An arginine on a target helix met the nanobody's CDR3 loop in two ways, through a hydrogen bond involving the backbone and by packing against a threonine. It belonged to a DSP-PTPase phosphatase fused to an NAD+ kinase domain-containing protein, from Gammaproteobacteria.

Here is the target sequence, possibly a single domain: MSYLKSIKEKAIKIGLLIVLSLSLQVCSNESTNPAGYDMRNTAIPVTNLTTGGQPSKNDLAKMAKNGVKVIVNLRTKGEFRKFDEKKVVESLGMKYVSIPIGDEKDFNLNNVKLLDEALAGLKSPAVVHCASSNRVGGLLALRENLIKNSSVQDSITFGRKSGMGSSEKTVKKLFK

And here is the starting nanobody: EVQLVESGGGLVQAGGSLRLSCVASGITISNHDLAWYRQPPGNERDWVATIESGSTFYADSVKGRFTVSRDNAKNTLYLQMNSLEPEDTATYYCWDMDDTIWGQGTLVTVSS

Here is the predicted structure of the unmutated complex.
């Protein structure tokens, strides 16, 4: 929960406890599902970057309404069959970028560079997704280390924040 | 460590049936999206069936003959294969889409 500036205090010494009516709700809405998407493991590891699993058609419509400009899909061809994601994304006016990650060898500098190019400095909101966010977190951890020159530990931290799970073992071998 | 171990392959006559198993460890399969793939000799891996968010999906070539299911108590994914044809000859793989983990595979040979 963001510290509401007015809540910092106890300006009121008369014991008005009902004022709690204010801070509520939001608590835990921050990094776990801050935009109300149905994607598994939704996170916002940094401003303008949302990570997660497979978005629904409704999620994609919300993303467009929320100003997302690019959807980066790390799922392999044929992996997802409920709808044609490229067609839906493009019909909503967003850019669709496919960077398939299906095996350990796909965690590599070339794919990190493609991801980095697609994110375009995060000047506009972007979404990166796979099935559950694990591959997303792994590729983003590699980007932190190989492109942004972050330390191994900071790269792991960012990857985990972005949904990295089992891919951590693979990407740790690739850090410099 | 996440592992997927396939079993149940073997030699079977055309028209026969086999049930493949994929035993998972290191994950709870009810929380994961899982698929069966197969690799015919000398070819690329082809998608066979998926169980995703409680729904099942099948390649056209296997619809009506194959059924994917899971047993959460045994942490096991199954592929029931009926009315097998020689074209079903392949190494069959279990895949955890959420963790990008492939099993070792189990060979199915369908003789004519």

Numbering runs sequentially along each chain rather than by an antibody scheme. Every structure and every shift in binding came from computation, and none was checked by experiment.

That arginine was the target's Arg135. Elsewhere, the binder's Asp33 and Asp98 formed salt bridges with target Arg40, and its Glu52 with target Arg75, while its Trp47 and Phe57 rested against target Arg81 and Lys82. A script chose the replacements, making each in the best sequence so far, which I'll call the working design.

## Design 1: position 99

Changing the binder's aspartate 99 to threonine reduced predicted binding. In CDR3, Asp99 had packed against target Ser166 and hydrogen-bonded to it, partly through the backbone. Threonine is uncharged and branches near the main chain, which may have disturbed that arrangement, but the variant could not be placed reliably. Aspartate stayed.

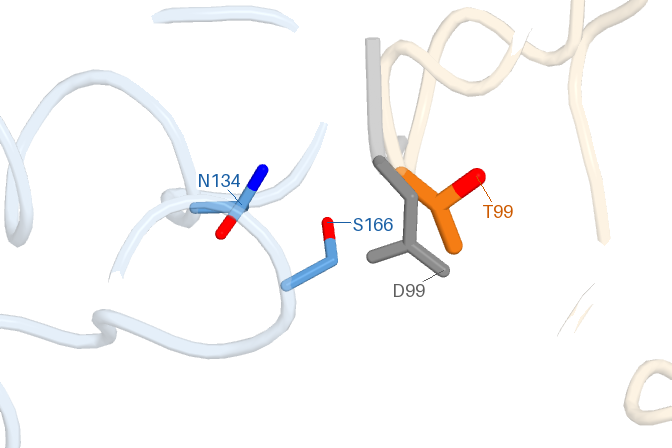
Aspartate 99 to threonine beside target Asn134 and Ser166, with the old side chain gray, the new one orange and target residues blue. The close-ups each come from a single predicted structure, whose polar contacts are dashed; only those that persist from model to model count as bonds in the text.

## Design 2: position 57

Phenylalanine 57 to tyrosine, in CDR2, left predicted binding essentially unchanged. Phenylalanine had lain against target Lys82, whereas tyrosine only grazed it. The ring survived and the added hydroxyl apparently offered nothing, so the working design kept phenylalanine.

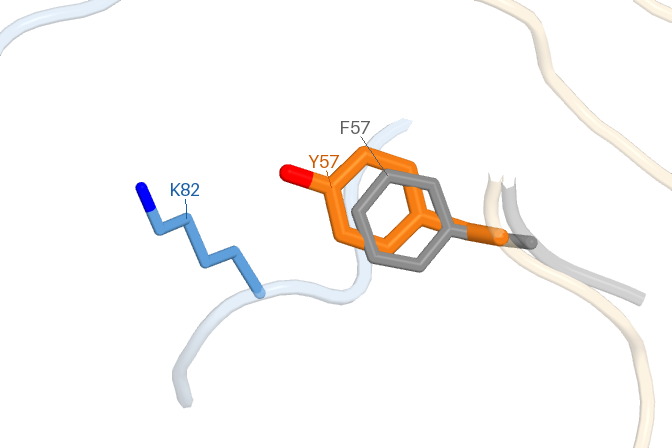
Phenylalanine 57 to tyrosine beside target Lys82.

## Design 3: position 97

With methionine 97 changed to arginine, the nanobody was predicted to bind more weakly. This CDR3 methionine had packed against target Glu79 and made a backbone hydrogen bond to target Arg135. You might expect arginine to pair with the glutamate, but the target's Arg75 and Arg135 lay nearby and may have repelled it. No dependable pose emerged to test that idea, and methionine remained.

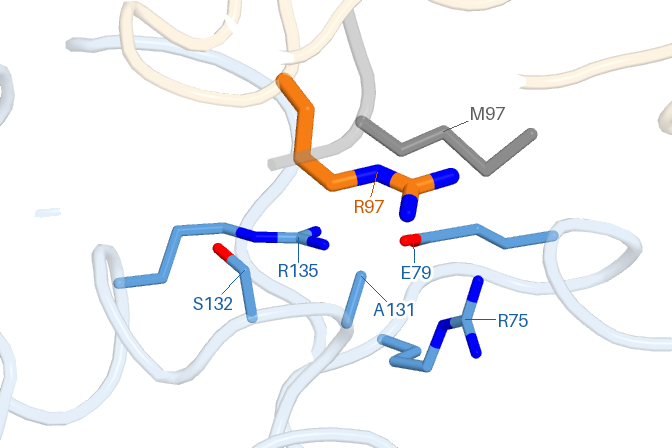
Methionine 97 to arginine among target Arg75, Glu79 and Arg135.

## Design 4: position 95

Tryptophan 95 to glutamine gave a poorer predicted binder and was dropped. The tryptophan, in CDR3, had rested on target Glu79. A smaller, flexible amide probably could not supply the same broad packing surface, although the variant's contacts were uncertain.

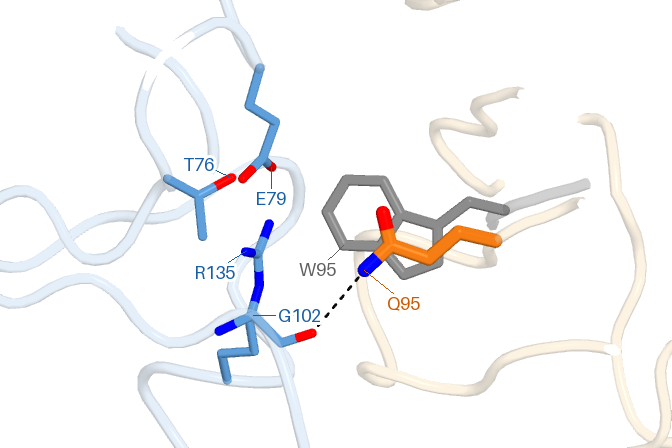
Tryptophan 95 to glutamine near target Thr76, Glu79, Gly102 and Arg135.

## Design 5: position 97

Predicted binding fell on changing methionine 97 to tyrosine. Methionine's flexible chain had fitted against target Glu79, where a rigid ring may have been too bulky, though the new complex was too uncertain to show a clash. Together with the arginine result, this suggested a preference for a slender, nonpolar side chain, and Met97 was retained.

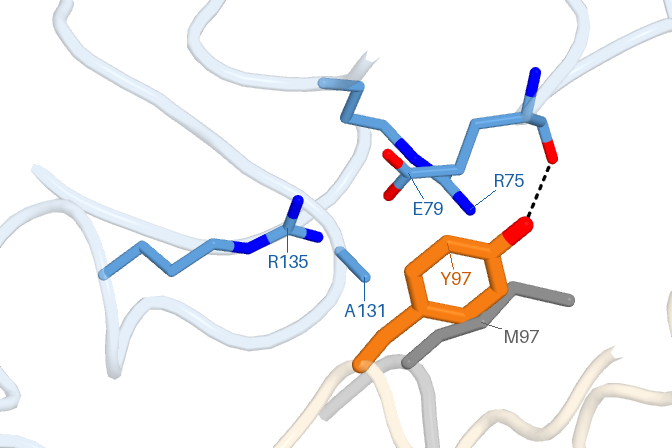
Methionine 97 to tyrosine among target Arg75, Glu79, Ala131 and Arg135.

## Design 6: position 99

The design changing aspartate 99 to leucine was predicted to bind more weakly and was set aside. Leucine roughly resembles aspartate in shape, but its side chain cannot hydrogen-bond to target Ser166. That pointed to a role for the carboxylate, tentatively, since the variant had no convincing placement.

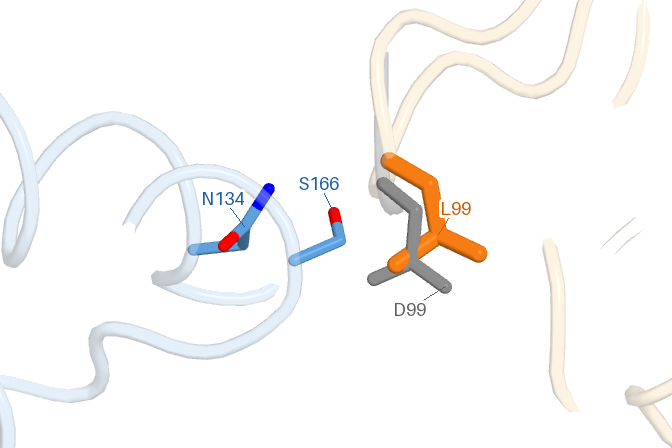
Aspartate 99 to leucine beside target Asn134 and Ser166.

## Design 7: position 98

Aspartate 98 to isoleucine, in CDR3, improved predicted binding. The salt bridge to target Arg40 disappeared, as did a backbone hydrogen bond to target Asn134. Isoleucine kept the backbone bond and packing at target Ser132, and now also packed against the target's Arg40 and Ala131. An arginine offers a hydrocarbon stem as well as a charge, and covering this patch was apparently worth more than the ion pair. This became the working design.

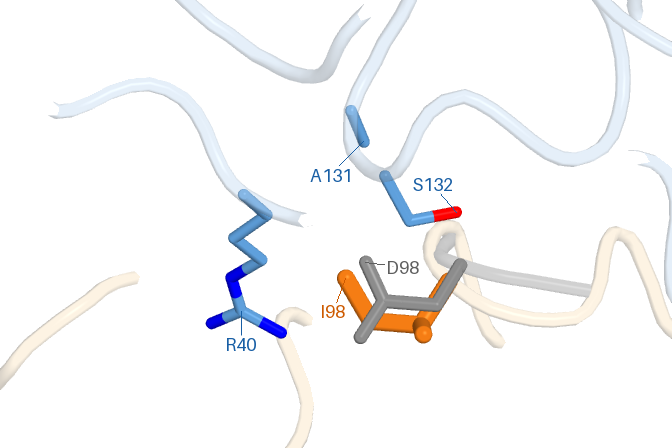
Aspartate 98 to isoleucine beside target Arg40, Ala131 and Ser132.

## Design 8: position 57

Changing phenylalanine 57 to aspartate made a poorer predicted binder. In the working design, the ring lay against both Arg81 and Lys82 of the target. An acid might seem their natural partner, but the result suggested that packing along those long side chains mattered more. Where the aspartate sat was unclear, and phenylalanine stayed.

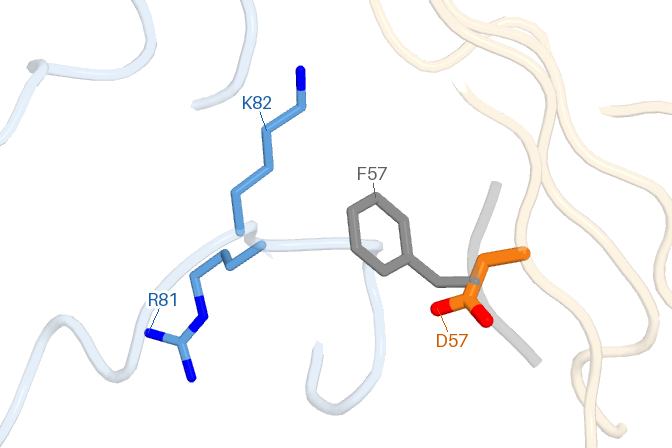
Phenylalanine 57 to aspartate beside target Arg81 and Lys82.

## Design 9: position 52

Glutamate 52 to tryptophan sharply reduced predicted binding. From CDR2, the glutamate had formed a salt bridge with target Arg75 and packed against target Phe80. Tryptophan removed the charge and added bulk, and without a trustworthy pose I can't separate those effects. The working design kept Glu52.

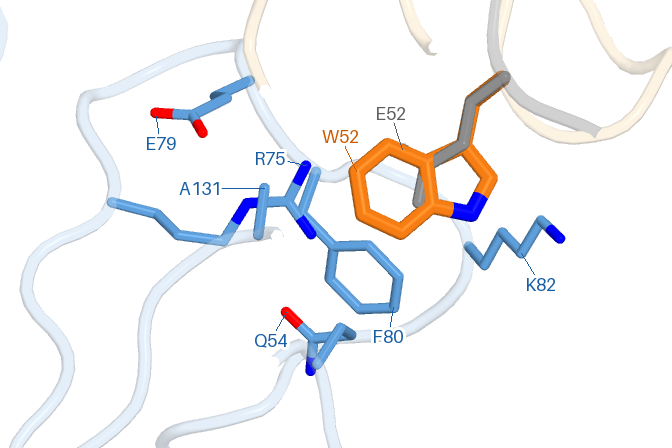
Glutamate 52 to tryptophan, laid onto the earlier design's pose, near target Arg75, Glu79, Phe80 and Lys82.

## Design 10: position 98

With isoleucine 98 changed to leucine, the nanobody was predicted to bind far more tightly. Both residues packed against target Arg40, Ala131 and Ser132, and both made the backbone hydrogen bond to that serine, so the contacts did not explain the gain. Moving the branch one carbon outward may have eased the fit. Leu98 was carried forward.

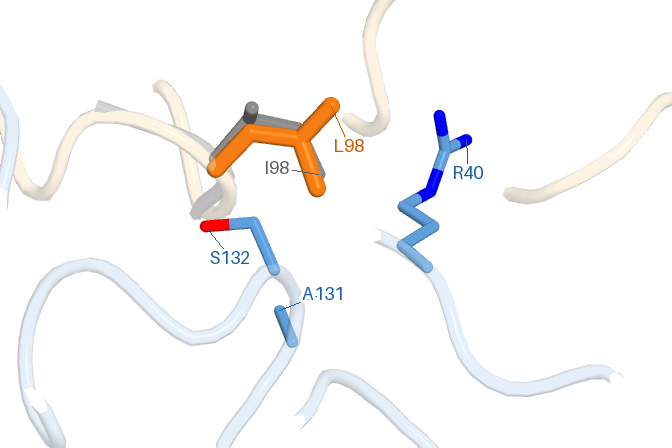
Isoleucine 98 to leucine beside target Arg40, Ala131 and Ser132.

## Design 11: position 100

Threonine 100 to serine, in CDR3, produced a much poorer predicted binder. Like threonine, serine hydrogen-bonded to target Asn134 and Arg135 and packed against the latter. Elsewhere, the binder's Tyr37, Trp47 and Trp102 gained contacts with target Thr76, Gly78 and Gly102, respectively, while its Asp33 lost the salt bridge to target Arg40. These shifts did not clearly account for so large a drop. Perhaps the missing methyl group mattered, and threonine was kept.

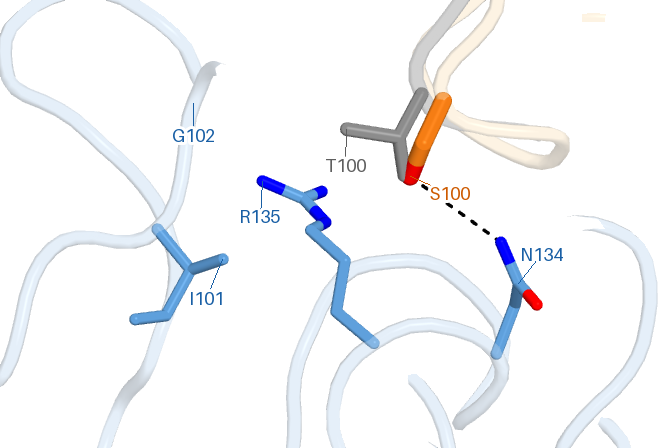
Threonine 100 to serine near target Ile101, Gly102, Asn134 and Arg135.

## Design 12: position 57

Predicted binding was greatly reduced by changing phenylalanine 57 to serine. The ring had spanned target Arg81 and Lys82, but serine made no lasting contact. The binder's Glu52 also switched its salt bridge from target Arg75 to Lys82. Since tyrosine had been tolerated and aspartate had not, an aromatic ring seemed to be what counted here. Phe57 remained.

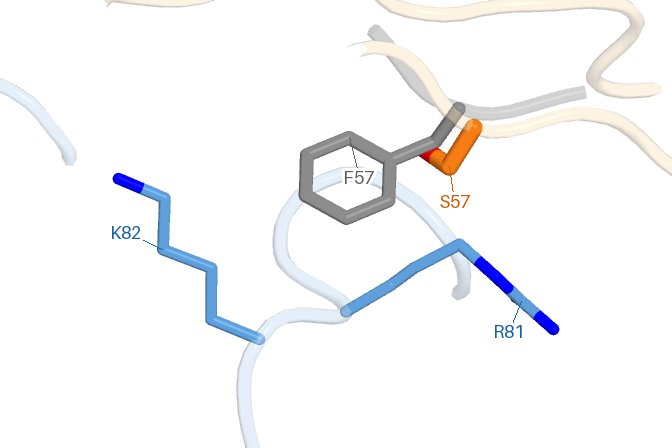
Phenylalanine 57 to serine beside target Arg81 and Lys82.

## Design 13: position 95

The design changing tryptophan 95 to serine was predicted to bind far more weakly and was discarded. By now the tryptophan packed against target Glu79, Gly102 and Arg135, a spread that serine is too small to cover. The variant's orientation was unresolved, but as with glutamine, losing the large ring was the likely cost.

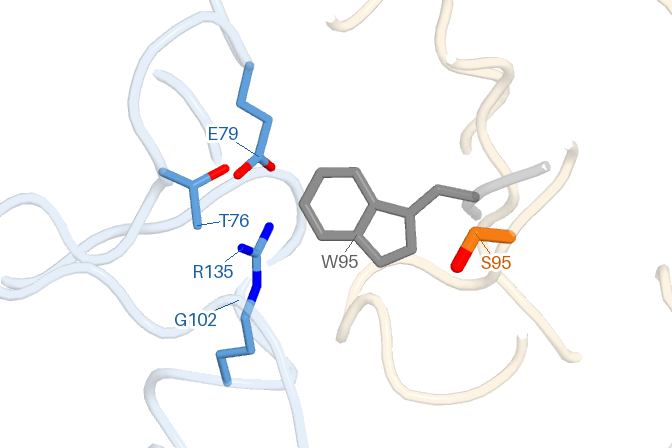
Tryptophan 95 to serine near target Thr76, Glu79, Gly102 and Arg135.

## Design 14: position 99

Aspartate 99 to histidine gave a far poorer predicted binder. In the working design, Asp99 made backbone hydrogen bonds to target Asn134 and Ser166, while the histidine's contacts could not be established. Backbone bonds can still depend on how a side chain shapes its loop. Aspartate may have supported that shape better than threonine, leucine or histidine, and it stayed.

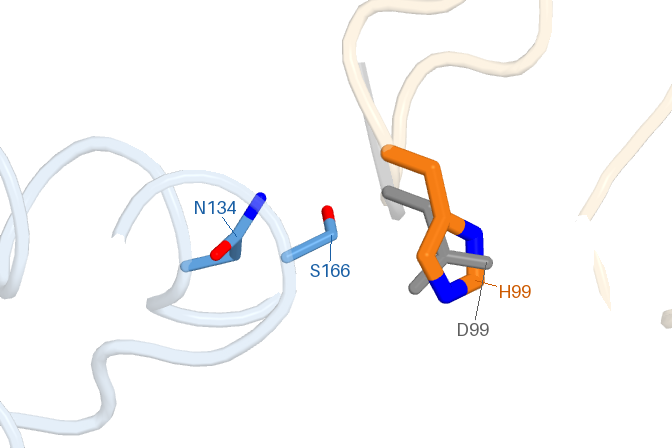
Aspartate 99 to histidine beside target Asn134 and Ser166.

## Design 15: position 98

Changing leucine 98 to proline caused a steep fall in predicted binding. Leucine had covered target Arg40, Ala131 and Ser132, with a backbone hydrogen bond to the serine. Proline lacks a backbone amide hydrogen and restricts the chain, so it may have disrupted both bonding and packing, though no reliable structure showed this. Leucine was retained.

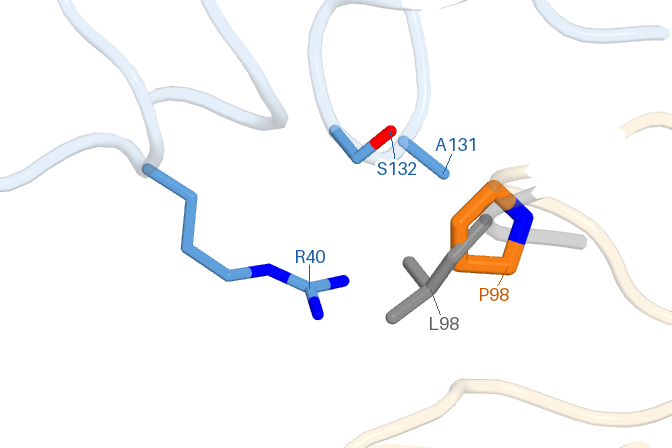
Leucine 98 to proline beside target Arg40, Ala131 and Ser132.

## Design 16: position 55

Serine 55 to asparagine, in CDR2, made no appreciable difference to predicted binding. Both side chains merely brushed target Lys82, so exchanging small polar groups at this edge probably altered little. The working design kept serine.

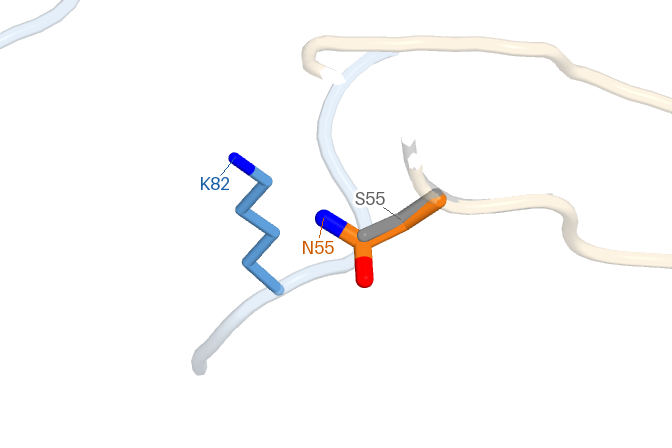
Serine 55 to asparagine beside target Lys82.

## Design 17: position 100

Threonine 100 to leucine yielded a better predicted binder. Leucine gave up the hydrogen bonds to target Asn134 and Arg135 but still packed against that arginine, and also reached target Ile101, Gly102, Asp103 and Phe107. Elsewhere, the binder's Asn31 regained a backbone hydrogen bond to target Arg40, and its Trp95 stopped packing against target Arg135. The order of serine, threonine and leucine suggested that this partly hydrophobic patch rewarded nonpolar bulk. Leu100 joined the working design.

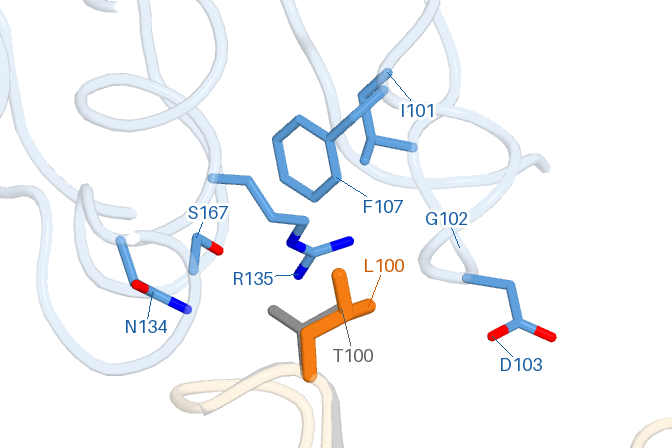
Threonine 100 to leucine among target Ile101, Gly102, Asp103, Phe107 and Arg135.

## Design 18: position 98

With leucine 98 changed to tryptophan, predicted binding improved. Tryptophan kept the packing against target Arg40, Ala131 and Ser132 and the backbone hydrogen bond to that serine, and added one to target Asn134. Meanwhile, target Arg40 lost its hydrogen bond with the binder's Asn31 and its salt bridge with the binder's Asp33. A broad aromatic face suits an arginine, which may have offset those losses. The replacement was kept.

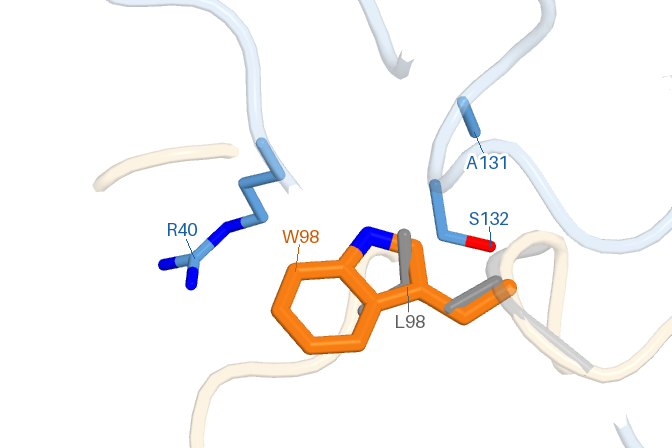
Leucine 98 to tryptophan beside target Arg40, Ala131 and Ser132.

## The complex and its lessons

The best design overall carried aspartate 98 to tryptophan and threonine 100 to leucine, and was predicted to bind far more tightly than the start, with a confidently modelled interface.

Here is its sequence: EVQLVESGGGLVQAGGSLRLSCVASGITISNHDLAWYRQPPGNERDWVATIESGSTFYADSVKGRFTVSRDNAKNTLYLQMNSLEPEDTATYYCWDMWDLIWGQGTLVTVSS

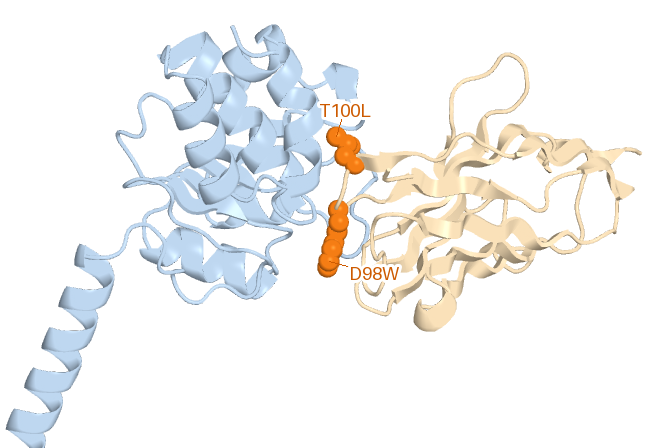
The whole final complex, with the target pale blue, the binder pale orange and the side chains that differ from the start as orange spheres.

So what did this target want? The predictions favored a CDR3 that combined nonpolar packing with backbone hydrogen bonds to target Ser132, Asn134, Arg135 and Ser166. Position 98 did best with tryptophan against target Arg40 and Ala131, and position 100 with leucine reaching target Ile101 and Phe107. Around them, the preferred binder residues were the broad Trp95, the flexible Met97 and the short, acidic Asp99.

In CDR2, the predictions favored glutamate at 52 facing target Arg75, and an aromatic ring at 57 beside target Arg81 and Lys82. The binder's Trp47, Ser53 and Trp102 also made contacts but were never varied.

The things to avoid, by these predictions, were proline at 98, serine at 100, loss of the rings at 57 and 95, loss of the acids at 52 and 99, and choosing a side chain simply because an opposite charge lay nearby.